Interviewer: The target is an SRPBCC family protein from Nitrososphaerota.

Target sequence: MEPKFFHSGIVKKAVIIKAPMGKIWEKISKIAELSWLVGVKKTIFKSKTKQGVDTIRKITFDDGNIIEEHIVGWKKERYFSYIATSGLPLRAYHATISLKPLSKMTCQVTWQSYLNSEEMTKKQFSEFLHFMNSFYNDSLRNLKYSLEH

Starting binder: DDDDDDDLFDSLKNKSPYGREFLKAYNDDGDDEESRKRAFDILAKAAEEVIDKSKKLSEETKRKKKEHLERMKNDKTHNISALLRLIMNVLFQ

Folding the sequences together gives this model.
Amino acid sequence: MEPKFFHSGIVKKAVIIKAPMGKIWEKISKIAELSWLVGVKKTIFKSKTKQGVDTIRKITFDDGNIIEEHIVGWKKERYFSYIATSGLPLRAYHATISLKPLSKMTCQVTWQSYLNSEEMTKKQFSEFLHFMNSFYNDSLRNLKYSLEH
Amino acid sequence: DDDDDDDLFDSLKNKSPYGREFLKAYNDDGDDEESRKRAFDILAKAAEEVIDKSKKLSEETKRKKKEHLERMKNDKTHNISALLRLIMNVLFQ
Repeated sequence: MEPKFFHSGIVKKAVIIKAPMGKIWEKISKIAELSWLVGVKKTIFKSKTKQGVDTIRKITFDDGNIIEEHIVGWKKERYFSYIATSGLPLRAYHATISLKPLSKMTCQVTWQSYLNSEEMTKKQFSEFLHFMNSFYNDSLRNLKYSLEH
Repeated sequence: DDDDDDDLFDSLKNKSPYGREFLKAYNDDGDDEESRKRAFDILAKAAEEVIDKSKKLSEETKRKKKEHLERMKNDKTHNISALLRLIMNVLFQ
């Protein structure tokens, strides 16, 4: 039986989208309209606000898993950051989605997170990271498609 | 019997020869849609086999998960993570 520990890691994926930064921001800043995230069934707000710091969203996935997330950073047309407080095998999860304009009609979108796990084996954590990397990659590709077609 | 470890990729390799094939294809970092579709198609075969071989799922649950898998196969986005999630749910509930 492999030993279990608390592990830390980073997930970082980026995509270049042929769309103006403002159009991308308009899409991603509607943080309960998550058709571009893989497997989202519905999202509701648990806060009065729908954007900006202190906004709380509760995301239900099509397998029934529920993740609660709190917005902790927000800069219009630049980035927003959030933490997850439940629904992941993690003691801490902090993520940022950020925009870097490359030209008037192209923008790089980066999704980066820092993770600290619940107690698990190194192999279990590595596989969770691989899943998270695939999830970020798939979702960013879907975002790109939705904005370019 | 299987080690009841919670390792997704070990379980995938042990439950399906397509699982080993997927892992080789997945480590190709091809960014084009054809490479992605190829990896997706291999993983979909692994997913079906994992569902079929499950000793924990009722026949009705297997049928419903296969219907979900068929919907994913018809999805033009070819989301690898959706298939991985389905497999994790079958293997680990």

Designer: All structures and binding effects discussed here are computed predictions, not measurements.

Interviewer: The first mutant changes the binder's D to N at position 10, L to N at 84 and M to F at 88. What happens?

Designer: Predicted affinity falls sharply, and the binder can no longer be placed reliably. Beforehand, its M88 rests against target F131, L84 grazes F131 and S134, and D10 grazes target K123 and E127. Polar asparagine may suit that aromatic neighborhood poorly, but no edit is isolated.

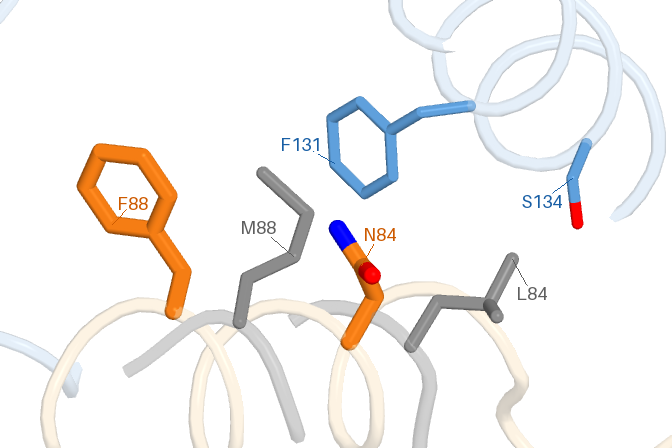
L to N at position 84 and M to F at 88, overlaid on the earlier pose near target F131 and S134, with old side chains gray, new ones orange and target residues blue. Each close-up shows one of several predicted models, with close polar atoms joined by dashes; the discussion ignores those that don't recur across predictions.

Interviewer: What about D to S at position 7?

Designer: That is computed to be favorable, and becomes the running best. Aspartate in this binder loop sits close to target E127, another negative charge. Serine keeps the contact with target K123 and hydrogen-bonds to E127, apparently replacing repulsion with attraction.

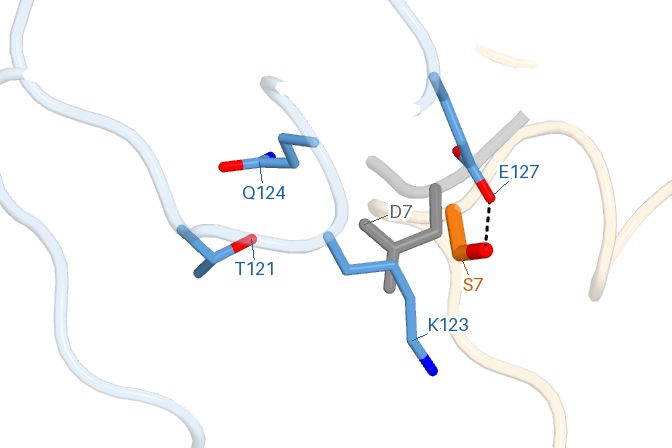
D to S at position 7, with target K123, Q124 and E127.

Interviewer: Next come Y to F at position 26, E to D at 33 and T to H at 77.

Designer: This mutant is a better predicted binder, so all three carry forward. In the binder's loop, H77 trades threonine's backbone hydrogen bond with target R141 for a hydrogen bond to N142 and packing against N142 and Y145. Binder K76 now meets Y145 too. Binder D33 forms a salt bridge with R141 that E33 lacks in the previous best, while F26 loses tyrosine's faint contacts. The credit cannot be divided.

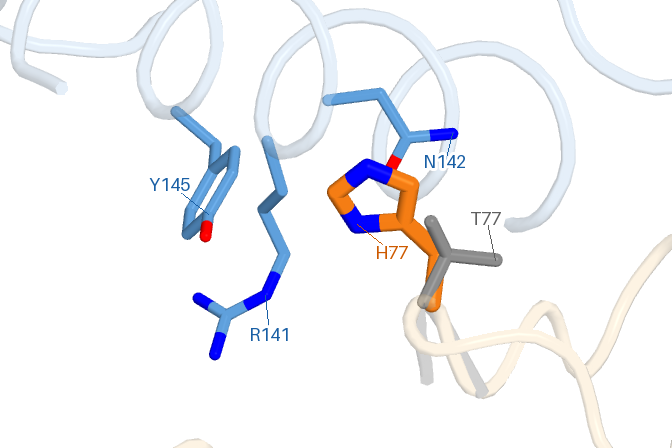
T to H at position 77, with target R141, N142 and Y145.

Interviewer: And R to P at position 85, in the binder's fifth helix?

Designer: It is predicted to diminish binding greatly. Arginine lies against target F61, D63 and F131, forming a salt bridge with D63. Proline retains only F131, and binder S81, M88 and N89 also lose contacts. Lacking a backbone NH, proline probably disturbs the helix besides removing the charge.

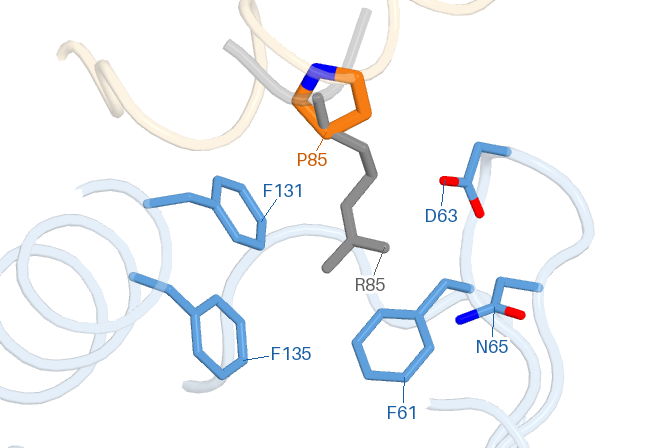
R to P at position 85, with target F61, D63 and F131.

Interviewer: How does N to G at position 79 fare?

Designer: Predicted affinity drops steeply. This loop asparagine nestles against target V38 and D138 and hydrogen-bonds to N142, whereas glycine only brushes the first two. Binder K76 loses target Y145, and H77 loses its packing against N142, which suggests N79 also steadies the loop.

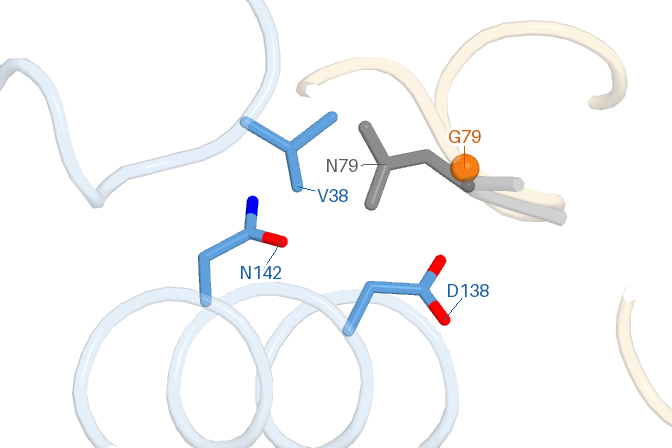
N to G at position 79, with target V38, D138 and N142.

Interviewer: Suppose we combine S to I at position 7, D to L at 10 and R to F at 85.

Designer: That is computed to be highly unfavorable, with no dependable bound structure. In the running best, these positions supply a hydrogen bond to target E127 and salt bridges to K123 and D63. Hydrophobic side chains can make none of them, a plausible explanation.

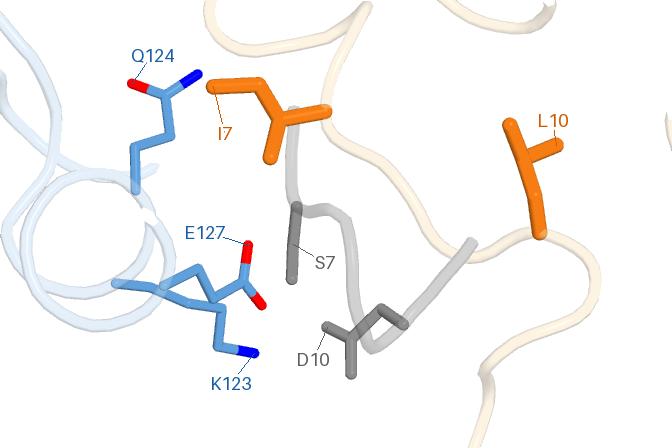
S to I at position 7 and D to L at 10, overlaid on the earlier pose near target K123 and E127.

Interviewer: Then K to P at position 76, N to Y at 79 and M to F at 88?

Designer: The mutant is a much poorer predicted binder. Tyrosine preserves asparagine's contacts, but binder P76 loses target Y145, H77 loses N142, and F88 loses methionine's contact with F131. Although binder L84 settles against F131, the bulkier and stiffer replacements seem to fit less well overall.

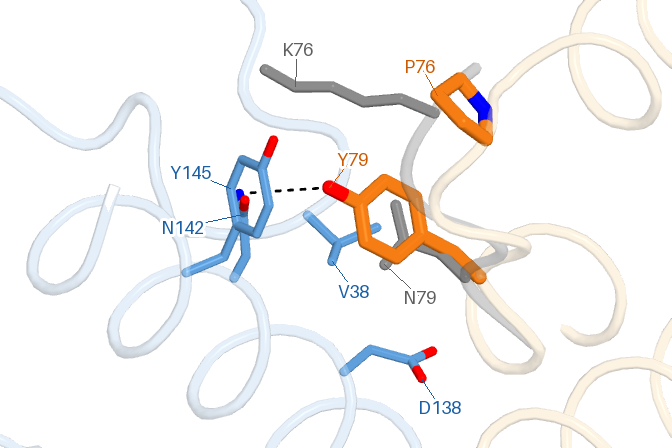
K to P at position 76 and N to Y at 79, with target V38, D138, N142 and Y145.

Interviewer: What of D to K at position 10, A to R at 82 and L to T at 84?

Designer: They are predicted to be very harmful together, leaving the binding mode uncertain. Lysine puts a positive charge where binder D10 pairs with target K123. Arginine may crowd the spot where A82 skims target V38 and D138, and threonine offers less hydrophobic surface than leucine near F131.

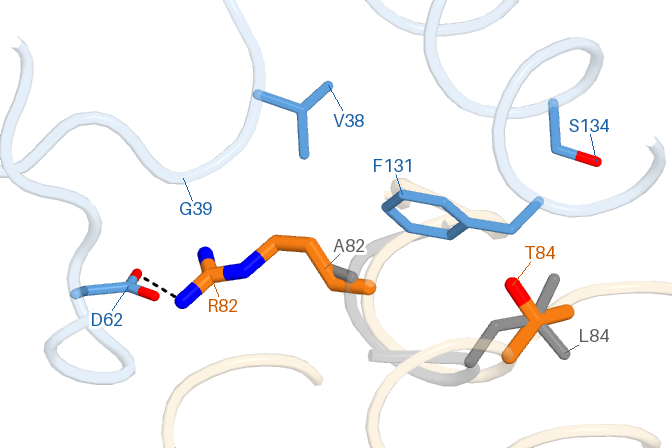
A to R at position 82 and L to T at 84, with target V38, D62, F131 and S134.

Interviewer: Now D to Q at position 33, K to R at 76 and L to R at 84.

Designer: Predicted affinity plunges, again without a trustworthy complex. Glutamine lacks the charge that pairs binder D33 with target R141, and K76's contact with Y145 is also at stake. Every mutant with a polar residue at 84, beside target F131, fares badly, though always alongside other edits.

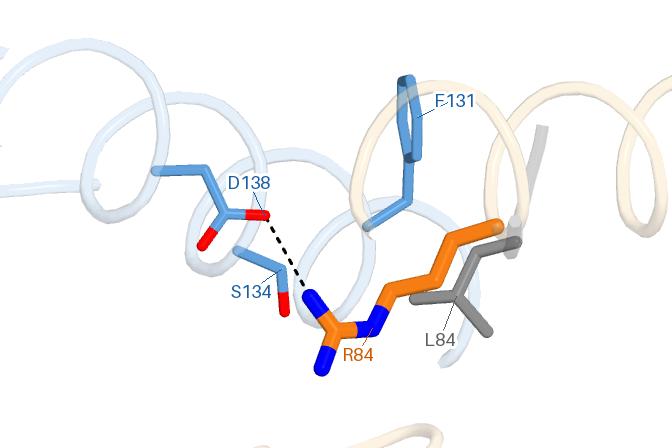
L to R at position 84, with target F131, S134 and D138.

Interviewer: How about S to D at position 7, H to G at 77 and N to H at 79?

Designer: The combination is computed to be unfavorable. Binder D7 gains a salt bridge with target K123 but sits near the like charges of E2 and E127. Glycine gives up H77's hold on target N142 and Y145, and binder K76 loses Y145 too. H79 keeps asparagine's contacts, so the other edits are likelier causes.

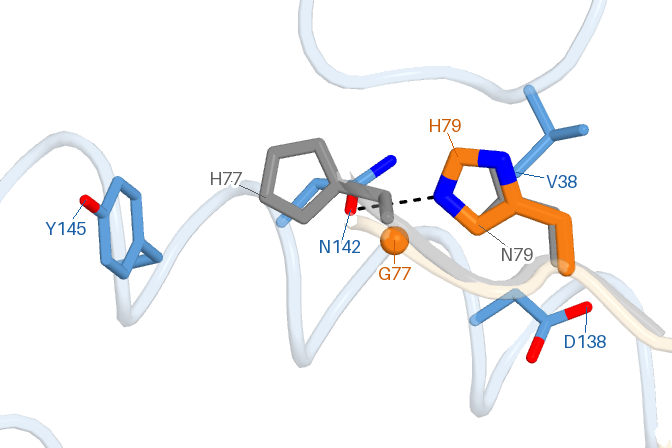
H to G at position 77 and N to H at 79, with target V38, D138, N142 and Y145.

Interviewer: Take I to V at position 80, A to V at 82 and R to Q at 85.

Designer: These are predicted to diminish binding severely. Binder V80 keeps the backbone hydrogen bond to target D138, and position 82 remains peripheral. Glutamine hydrogen-bonds to target D63 but loses arginine's salt bridge and aromatic contacts, while binder N89 releases D63. That points toward position 85 without proving it.

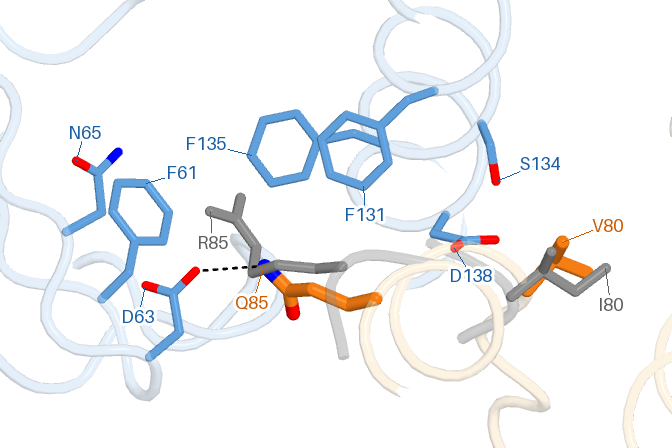
I to V at position 80 and R to Q at 85, with target F61, D63, F131 and D138.

Interviewer: And S to D at position 7, L to I at 8 and F to D at 9?

Designer: Predicted affinity falls. In the running best, all three hydrogen-bond to target E127, with L8 and F9 using their backbones at the start of the first helix. Those bonds disappear, along with F9's packing against E127 and H130. Binder D9 touches target K123 but lies near E127, which probably repels it.

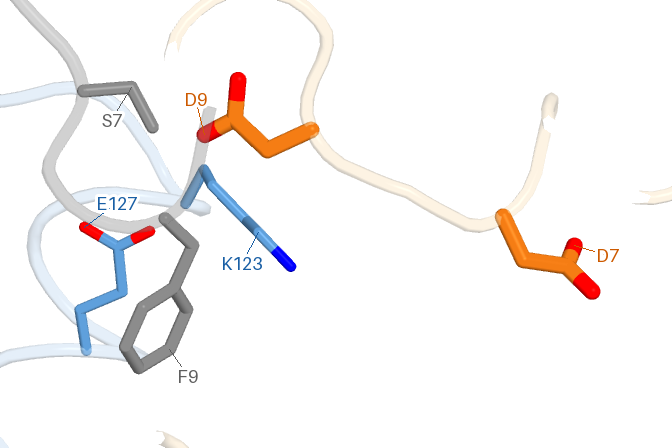
S to D at position 7 and F to D at 9, with the old binder overlaid on the new pose near target K123 and E127.

Interviewer: What follows from L to V at position 8, F to Y at 9 and R to H at 85?

Designer: A poorer predicted binder. Its V8 and Y9 preserve the earlier contacts. Histidine reaches target D63 and F131 but loses F61 and the salt bridge, while binder M88 and N89 lose their partners. Arginine's length and charge together appear to matter.

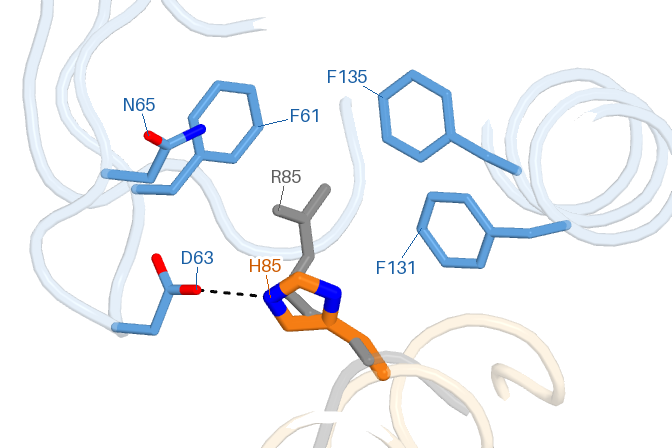
R to H at position 85, with target F61, D63 and F131.

Interviewer: What does D to N at position 31 do?

Designer: It is predicted to be harmless but no help, so the running best stays. This loop position loses its backbone hydrogen bond to target R141, while binder D28 and D29 gain contacts with target K13, and D28 with H130. The changes may offset each other.

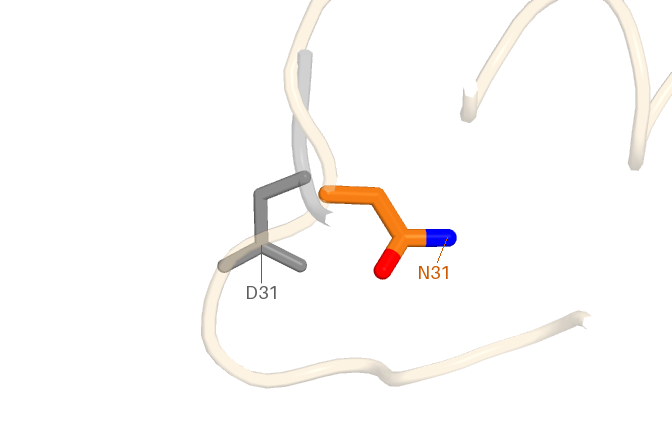
D to N at position 31, with no target residue near enough to draw.

Interviewer: Consider S to I at position 7, R to K at 36 and A to G at 82.

Designer: Predicted affinity falls a long way, and the binder's placement becomes unreliable. Isoleucine cannot make serine's hydrogen bond to target E127. Lysine may not reproduce binder R36's salt bridge with target D138 and packing against R141, and glycine could loosen the fifth helix. All three remain suspects.

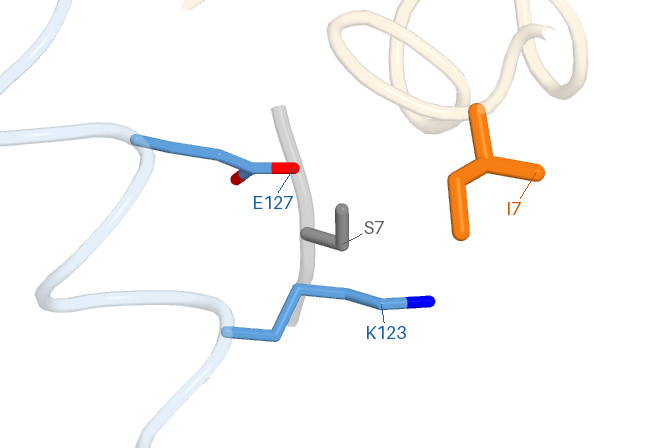
S to I at position 7, overlaid on the earlier pose near target K123 and E127.

Interviewer: Then N to L at position 27, D to G at 29 and D to N at 31?

Designer: They are predicted to boost binding, and become the running best. In the binder's second helix, L27 meets target H130 where asparagine has no lasting contact, and F26 settles against S134. Binder N31 keeps the backbone bond to target R141 and adds a hydrogen bond to N137. Position 29 stays off the target. Since the edit at 31 is neutral alone, the gain probably needs at least one companion.

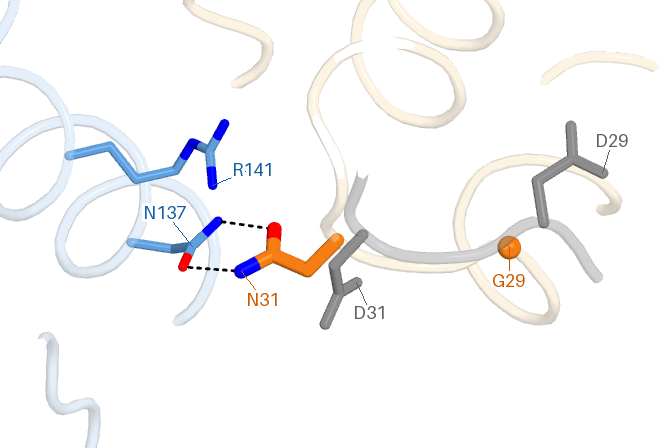
D to G at position 29 and D to N at 31, with target N137 and R141.

Interviewer: And F to M at position 92?

Designer: Predicted affinity is essentially unchanged, and the edit is not kept. Neither side chain engages the target consistently from this spot in the fifth helix.

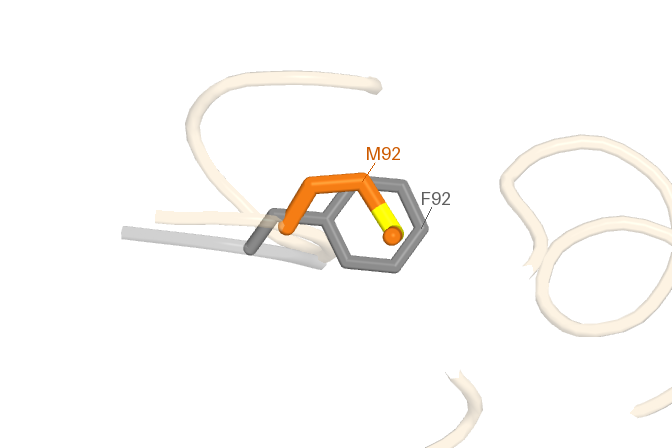
F to M at position 92, with no target residue close enough to show.

Interviewer: Which design is best overall?

Designer: The one carrying S7, F26, L27, G29, N31, D33 and H77. It is a far better predicted binder than the start, with a confidently modelled interface.

Final binder: DDDDDDSLFDSLKNKSPYGREFLKAFLDGGNDDESRKRAFDILAKAAEEVIDKSKKLSEETKRKKKEHLERMKNDKHHNISALLRLIMNVLFQ

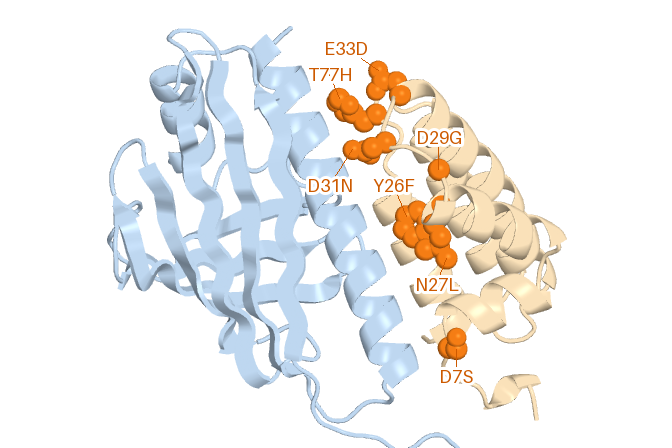
The whole final complex, with the target pale blue, the binder pale orange and side chains that differ from the start as orange spheres.

Interviewer: So what does this target want from a binder?

Designer: The predictions favor arginine at binder position 85, spanning target F61, F131 and D63, and asparagine at 79, bridging V38, D138 and N142. Both have support from single edits, as does a small, neutral hydrogen-bond donor at 7, facing target E127.

Evidence elsewhere comes from combined edits or modelled contacts. It favors hydrophobic residues at binder 84 and 88 against target F131, and at 9, 26 and 27 around H130. Binder S81 and the backbone at 80 hydrogen-bond to target D138, while K76 and H77 cover Y145. Charges are complementary, with binder D10 facing target K123, D33 facing R141 and R36 facing D138.

The predictions argue against acidic side chains near target E127, and against proline or shorter side chains at binder 85, glycine at 79 and, more tentatively, polar residues at 84.